Mutations in a minibinder directed at a Bacillota Hpt domain-containing protein

The starting design is a 67-residue minibinder that lays two helices against its target, an Hpt domain-containing protein from Bacillota. Nothing here is measured: all structures and effects on binding are computed predictions.

Target sequence: MDKMVLVDAGIDYDGGLKRCLNDTSLYERVLCKFPGDKSYSKIVEALESADAKAAFEAAHTLKGVSANLGLTDLYDSVFPLVEELRNASDTGGAAPLMPSVTSNYERVIKALEAAQ

Starting design: QDFSARFSDLEYDLLRIFALTKRKAKRLKAAGDGDSEEVKELEKILKETEDFFADYGEEFKEFEAEV

Predicted structure:
Amino acid sequence: MDKMVLVDAGIDYDGGLKRCLNDTSLYERVLCKFPGDKSYSKIVEALESADAKAAFEAAHTLKGVSANLGLTDLYDSVFPLVEELRNASDTGGAAPLMPSVTSNYERVIKALEAAQ
Amino acid sequence: QDFSARFSDLEYDLLRIFALTKRKAKRLKAAGDGDSEEVKELEKILKETEDFFADYGEEFKEFEAEV
């Protein structure tokens, strides 16, 4: 995969590679599965339904996946979203946080699809 | 195959990386390298993966018990 394209999309390639035991083929194989991950779409769906618990669970998954794959820009935007939704009684506080989450998510998706 | 049906493909791969990381740390400790920077980094990765899967509850505990 083209490392510079990934780094420009906010992917800490070296950090993610380290988390995969420095096995390049393992890291790139797992990284290429991220477009199939449903966590982002589940956040959007839960917010449309005003389901704070479902939104928290989906955001927490996206945060964890981002951390484990080195998706640093996405992780940084999802972290405050998780904290806003933790024990939230409604979803209203998520709206101002979502533009950054969506932007970082879309950048990662475009880079990963281009690199395949 | 039981675990591959309980997790997404990506989640299952992260669990497999967890298992590999745990085995590597165990081998290094058995070889007398337990205080090395490599083991410290592996232990950090293990902790972070455990924290991520903590919300999976029983499914993660079942996987962890088999590795």

On the binder's first helix, Leu10 sits among target Val30, Lys33, Phe34, Asp37, Val65 and Leu69, and Leu14 meets target Val65 and Asn68. Binder Asp13 forms a salt bridge with target Lys33, while Ile17 and Thr21 cover the region around target Cys20, Leu21 and Leu26. On the second helix, Glu41 and Glu48 pair with target Lys18 and Arg19, Phe52 lies over target Gly64, and Asp55 hydrogen-bonds to target His60.

Each variant is made from, and compared with, the best design so far, called the parent. Residues belong to the binder unless marked as the target's.

1. With threonine 49 to leucine, alanine 54 to serine and aspartate 55 to leucine, modelled binding moves upward. On the second helix, Leu49 packs against target Asn68, which threonine only grazes, and Ser54 comes just within reach of target His60. Leu55 gives up the hydrogen bond to that histidine but rests against both it and target Glu57. Added nonpolar contact may explain the gain, though no single mutation can be credited. This variant becomes the parent.

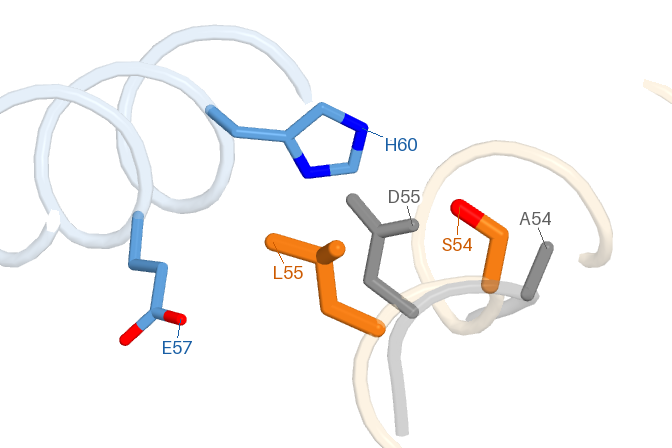
Aspartate 55 to leucine and alanine 54 to serine beside target Glu57 and His60, with old side chains gray, new ones orange and target residues blue. Here and below, any dashes link polar atoms that lie close in one sampled model; the discussion ignores those that don't recur across predictions.

2. The predicted effect of threonine 21 to serine, isoleucine 45 to valine and glutamate 48 to glutamine is that binding stays about the same. Position 21 still skims target Leu21, and position 45 still leans on target Arg19. Gln48 trades the salt bridge with that arginine for a hydrogen bond to the backbone of target Ala67 and packing against target Ala67 and Asn68. Glu41 also loses its salt bridge. Gains and losses may cancel, and the parent is kept.

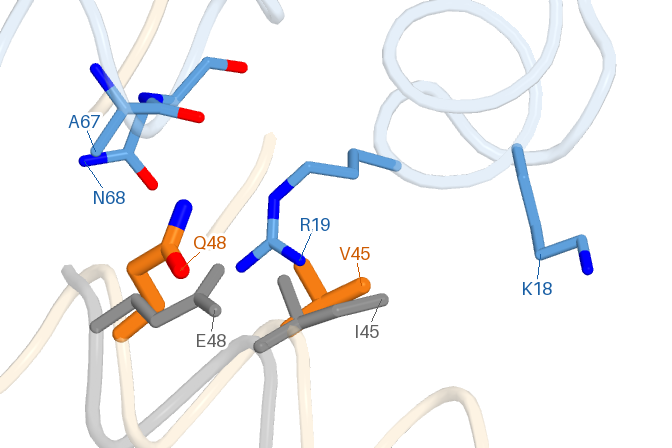
Glutamate 48 to glutamine and isoleucine 45 to valine, with target Lys18, Arg19, Ala67 and Asn68.

3. For glutamate 48 to serine and phenylalanine 52 to leucine, predicted binding improves. Ser48 replaces the salt bridge with hydrogen bonds to target Arg19 and Asn68. Leu52 covers target Thr61, Gly64 and Val65, just as phenylalanine does. Glycine allows a neighboring helix to approach closely, so smaller side chains may settle more easily here. Both mutations are carried forward.

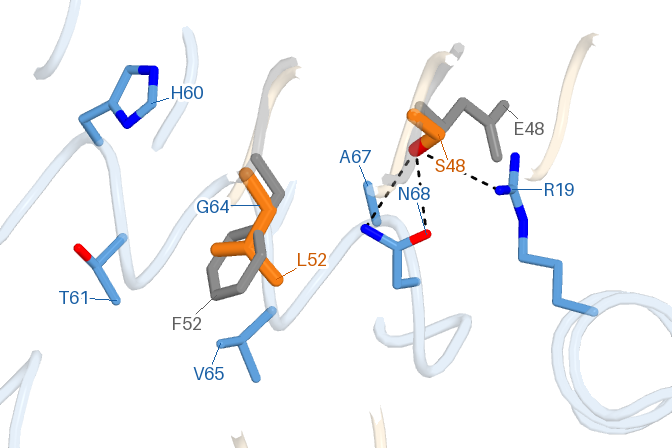
Phenylalanine 52 to leucine and glutamate 48 to serine, with target Arg19, Thr61, Gly64, Val65 and Asn68.

4. After leucine 14 to phenylalanine, isoleucine 45 to phenylalanine and leucine 52 to isoleucine, modelled binding moves sharply downward. Phe14 presses on target Val30, Val65, Asn68 and Leu69, which the parent's leucine only brushes, and Phe45 reaches target Lys18 as well as Arg19. Ile52 keeps target Gly64 but exchanges target Thr61 and Val65 for Asn68, while Leu10 loses target Leu69. The rings may crowd the interface, or the branched isoleucine may fit poorly. The parent stands.

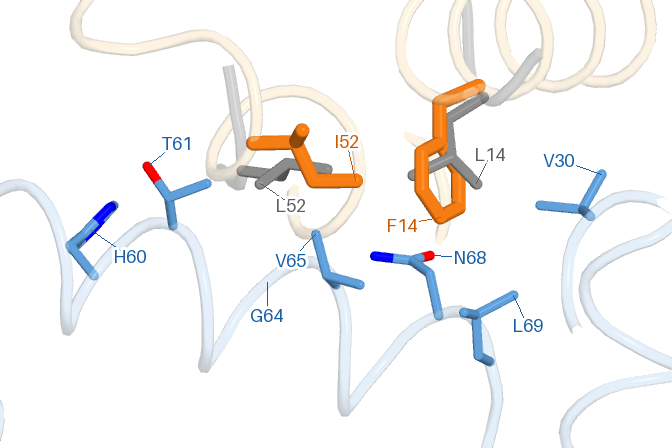
Leucine 52 to isoleucine and leucine 14 to phenylalanine, with target Val30, Gly64, Val65, Asn68 and Leu69.

5. What follows from leucine 20 to tyrosine, aspartate 51 to leucine and leucine 52 to phenylalanine is that predicted binding goes down. Tyr20 loses most of leucine's contact with target Leu21, which Thr21 now meets. Positions 51 and 52 keep their partners, but Leu55 loses target Glu57. Poorer packing at positions 20 and 55 may contribute, and none of the mutations is kept.

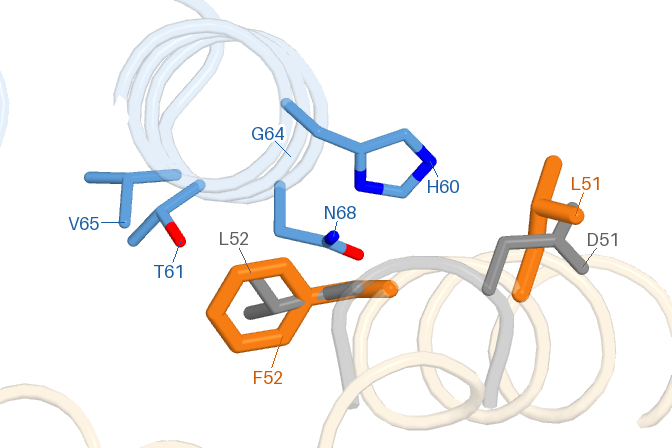
Leucine 52 to phenylalanine and aspartate 51 to leucine, with target His60, Thr61, Gly64 and Val65.

6. With leucine 10 to glutamine, isoleucine 17 to aspartate and isoleucine 45 to tyrosine, computed binding deteriorates greatly. In the parent, Leu10 fills the patch around target Val30 and Phe34, Ile17 touches target Leu26, and Ile45 lies along target Arg19. The variant cannot be placed reliably, so its contacts are unknown. Putting polar groups against nonpolar surfaces is a plausible cause. The parent is retained.

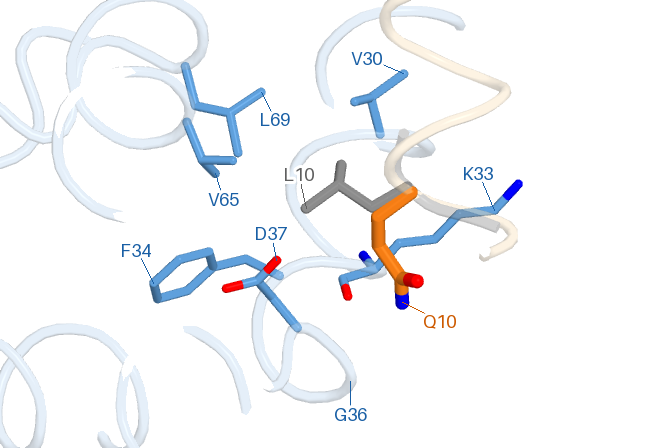
Leucine 10 to glutamine, with the variant laid onto the parent's pose near target Val30, Lys33, Phe34 and Leu69.

7. After isoleucine 17 to valine, leucine 20 to arginine and threonine 21 to alanine, binding moves upward in the model. Val17 adds target Cys20 and Leu21 to the existing contact with target Leu26. Arg20 stays against target Leu21 and gains a salt bridge to target Asp23, while Ala21 packs on that leucine more fully than threonine does. Elsewhere, target Leu69 passes from binder Leu10 to Leu14. Smaller side chains and a complementary charge appear to suit this target loop, and all three mutations enter the parent.

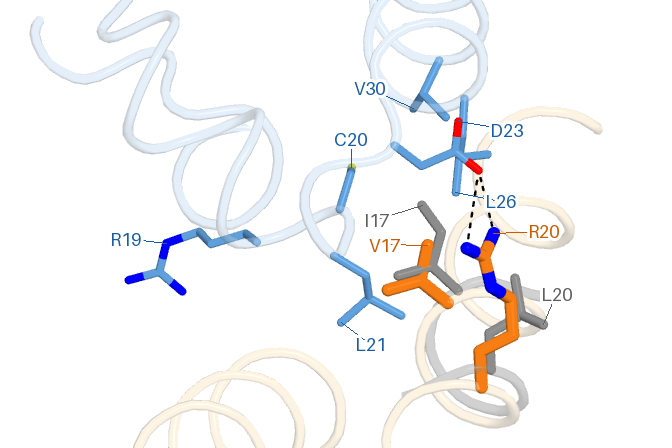
Isoleucine 17 to valine and leucine 20 to arginine, with target Cys20, Leu21, Asp23 and Leu26.

8. The predicted result of glutamate 11 to arginine and leucine 14 to glutamate is that binding falls steeply. The parent's Glu11 only grazes target Thr61, whereas Leu14 rests against target Leu69. No dependable arrangement emerges for the variant. Burying a charge at position 14 is a likely cost, although the charge reversal at 11 may add to it. Neither mutation is kept.

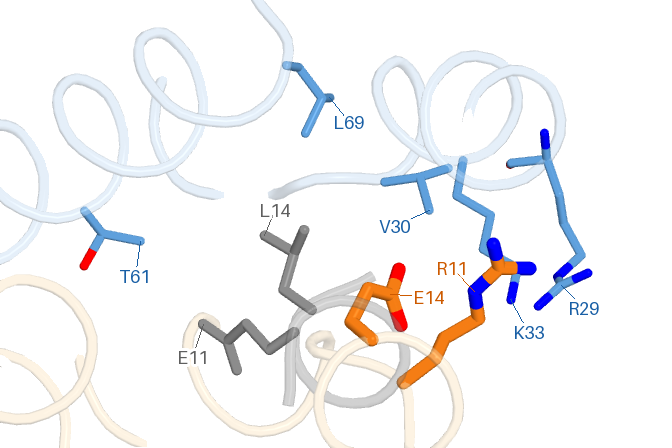
Leucine 14 to glutamate and glutamate 11 to arginine, overlaid on the parent's pose with target Val30, Lys33, Thr61 and Leu69.

9. For aspartate 13 to glutamate, arginine 20 to tyrosine and leucine 49 to glutamine, predicted binding deteriorates. Asp13 forms salt bridges with target Arg29 and Lys33, but the longer Glu13 keeps only the former. Tyr20 stays on target Leu21 without pairing with target Asp23, and Gln49 largely withdraws from target Asn68. Leu10 and Leu14 gain some packing, apparently too little to compensate. The parent is unchanged.

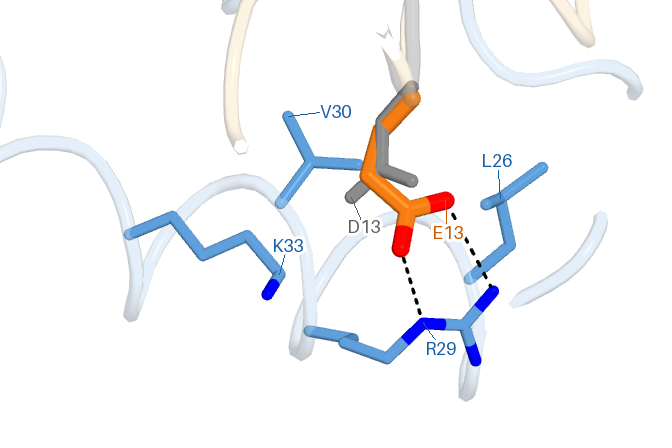
Aspartate 13 to glutamate, with target Leu26, Arg29, Val30 and Lys33.

10. With leucine 10 to glutamine, leucine 42 to isoleucine and isoleucine 45 to leucine, modelled binding moves far downward. Gln10 retains target Lys33 but loses target Val30, Phe34 and Val65, and packing also loosens at positions 14, 17 and 20. Position 42 remains peripheral, and Leu45 touches target Leu21 in addition to Arg19. Loss of the nonpolar anchor at position 10 seems the likeliest explanation. The variant is set aside.

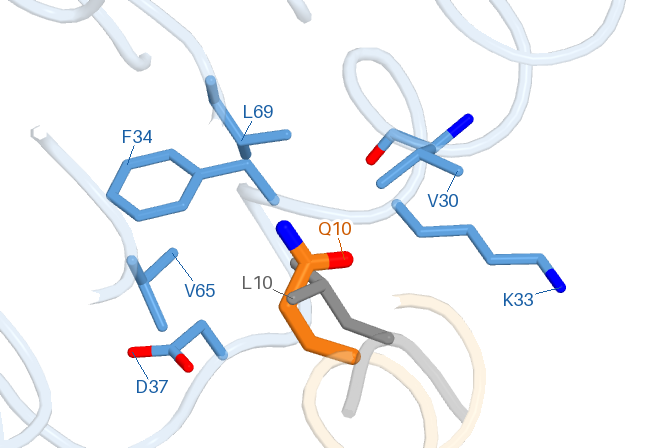
Leucine 10 to glutamine, with target Val30, Lys33, Phe34 and Val65.

11. The effect of glutamate 11 to alanine and leucine 55 to tyrosine is that computed binding goes down. Ala11 gives up a marginal contact with target Thr61. Tyr55 remains on target His60 but shifts from target Glu57 to Phe56. These modest differences do not clearly explain the decline. The parent stands.

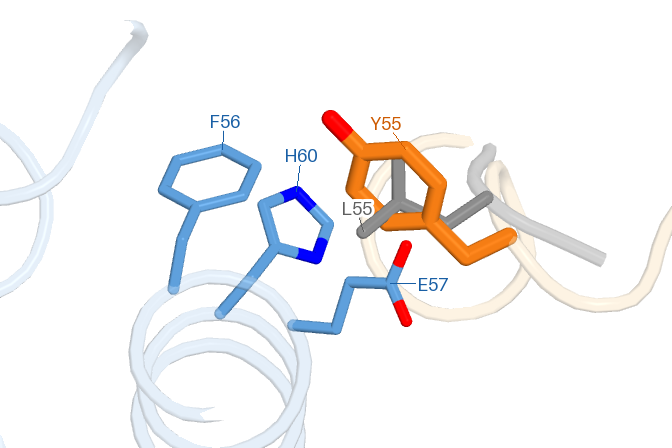
Leucine 55 to tyrosine, with target Phe56, Glu57 and His60.

12. For arginine 20 to histidine, isoleucine 45 to tyrosine and tyrosine 56 to glutamine, predicted binding deteriorates severely. In the parent, Arg20 pairs with target Asp23, Ile45 lies on target Arg19, and Tyr56 skims target Thr61. The variant's placement is uncertain, but a shorter, mostly neutral histidine is unlikely to preserve the salt bridge, and a ring at 45 may be too bulky. Nothing is carried forward.

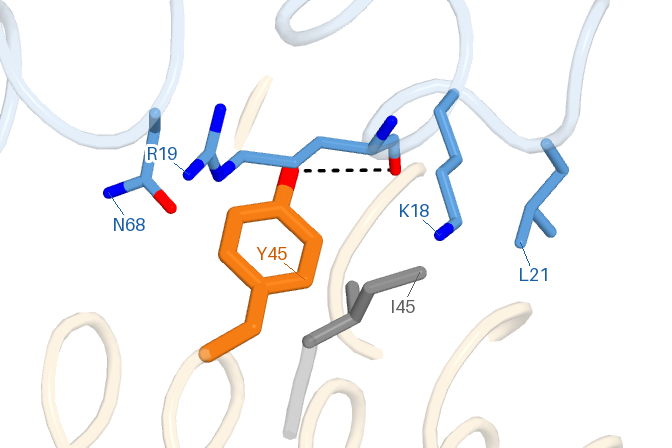
Isoleucine 45 to tyrosine, with target Lys18, Arg19, Leu21 and Asn68.

13. After leucine 10 to proline, serine 48 to threonine and leucine 52 to phenylalanine, modelled binding moves steeply downward. These positions supply the parent's packing around target Phe34, its hydrogen bonds to target Arg19 and Asn68, and its cover over target Gly64. The model finds no trustworthy complex. Proline lacks the backbone hydrogen that a helix uses for bonding, so it may distort the first helix while also removing the anchor. The parent is retained.

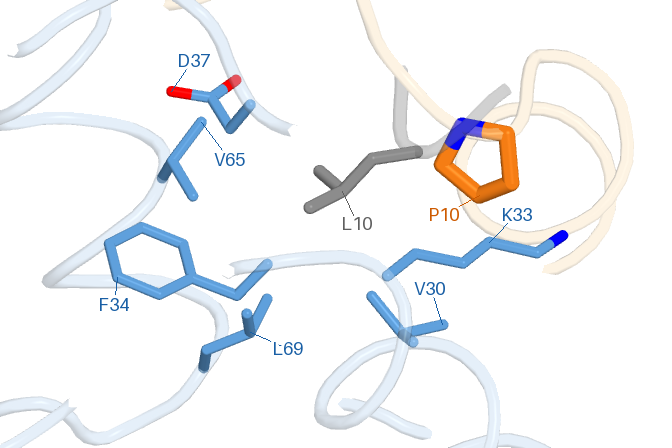
Leucine 10 to proline, superimposed on the parent's pose with target Val30, Lys33, Phe34 and Val65.

14. The expected consequence of glutamate 11 to tyrosine, leucine 14 to lysine and aspartate 51 to asparagine is that binding drops greatly. In the parent, Glu11 is peripheral, Leu14 meets target Leu69, and Asp51 has a backbone hydrogen bond with target His60. The new contacts cannot be assigned with confidence. Together with variant 8, this suggests that position 14 tolerates neither charge, though both variants also alter position 11. The mutations are dropped.

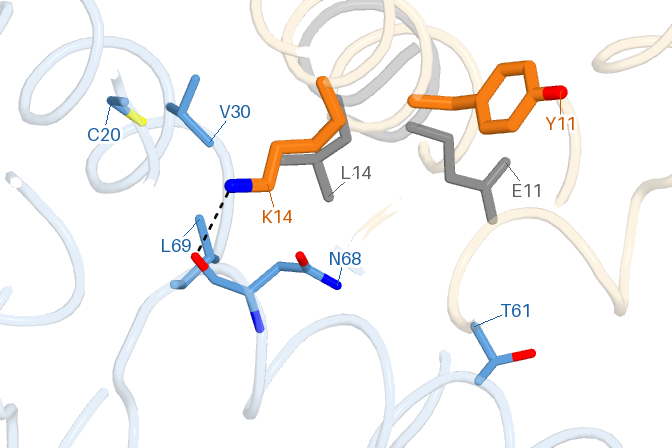
Leucine 14 to lysine and glutamate 11 to tyrosine, with target Val30, Thr61, Asn68 and Leu69.

15. With arginine 20 to lysine, leucine 49 to glutamate and aspartate 51 to proline, computed binding deteriorates sharply. The parent's contacts with target Asp23, Asn68 and His60, respectively, cannot be followed because the variant has no reliable bound position. Lysine preserves the positive charge, so more probable causes are a charged group replacing leucine's packing and a proline within the second helix. The parent is kept.

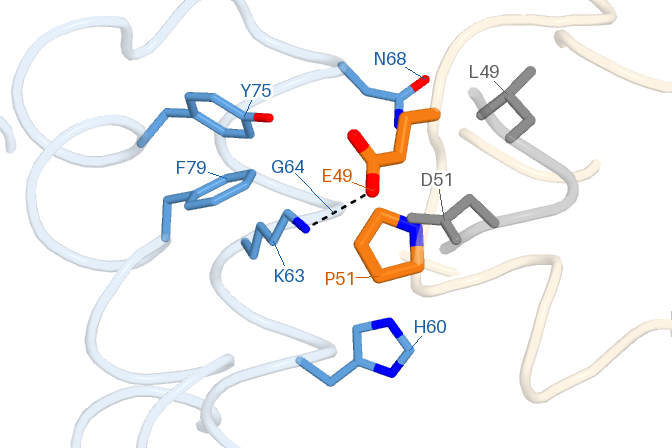
Aspartate 51 to proline and leucine 49 to glutamate, with target His60, Lys63, Gly64 and Asn68.

16. After glutamate 41 to lysine and leucine 52 to phenylalanine, predicted binding moves downward. Glu41 forms a salt bridge with target Lys18, whereas Lys41 finds no lasting partner. Phe52 covers target Thr61, Gly64 and Val65, as leucine does. Variant 2 loses the same salt bridge without a net penalty, so charge repulsion or the larger ring may matter more than the bridge itself. Neither mutation is adopted.

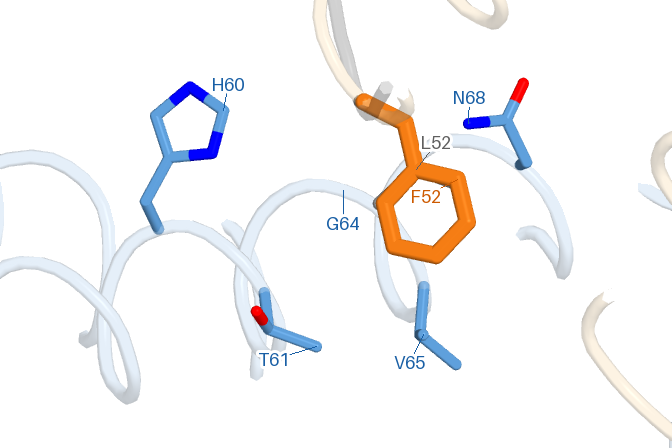
Leucine 52 to phenylalanine, with target His60, Thr61, Gly64, Val65 and Asn68.

The best design overall is variant 7, which also carries the mutations of variants 1 and 3. It is predicted to bind far better than the starting design, and its interface is modelled with confidence.

Final design: QDFSARFSDLEYDLLRVFARAKRKAKRLKAAGDGDSEEVKELEKILKSLEDLFSLYGEEFKEFEAEV

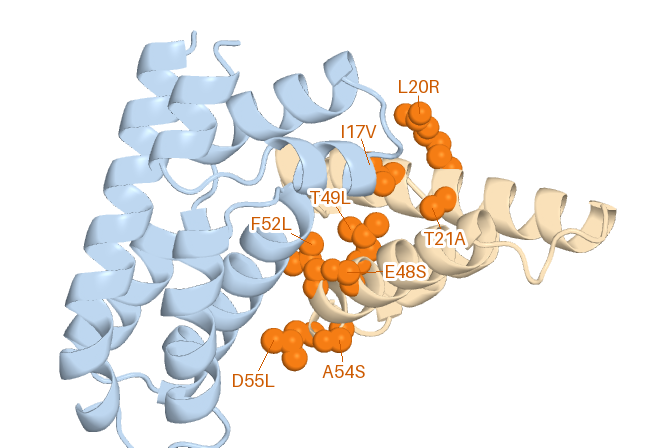
The whole final complex, with the target pale blue, the binder pale orange and side chains that differ from the start as orange spheres.

The predictions favor a binder with compact nonpolar side chains at the center of the interface and complementary polar groups around them. Because every variant combines mutations, the preference at each position is an inference. On the first helix, they favor leucines at 10 and 14 against target Val30, Phe34, Val65 and Leu69, with aspartate at 13 reaching target Arg29 and Lys33. Near the target's Leu21 loop, they favor valine at 17, alanine at 21 and an arginine at 20 that pairs with target Asp23.

On the second helix, the predictions favor leucines at 49, 52 and 55 along the target helix spanning Glu57 to Asn68. These are supported by serine at 48 hydrogen-bonding to target Arg19 and Asn68, isoleucine or valine at 45, and glutamate rather than lysine at 41, opposite target Lys18. They disfavor polar or charged replacements at 10 and 14, prolines within either helix, and aromatic rings at 14, 20, 45, 52 and 55, even where a ring touches more of the target.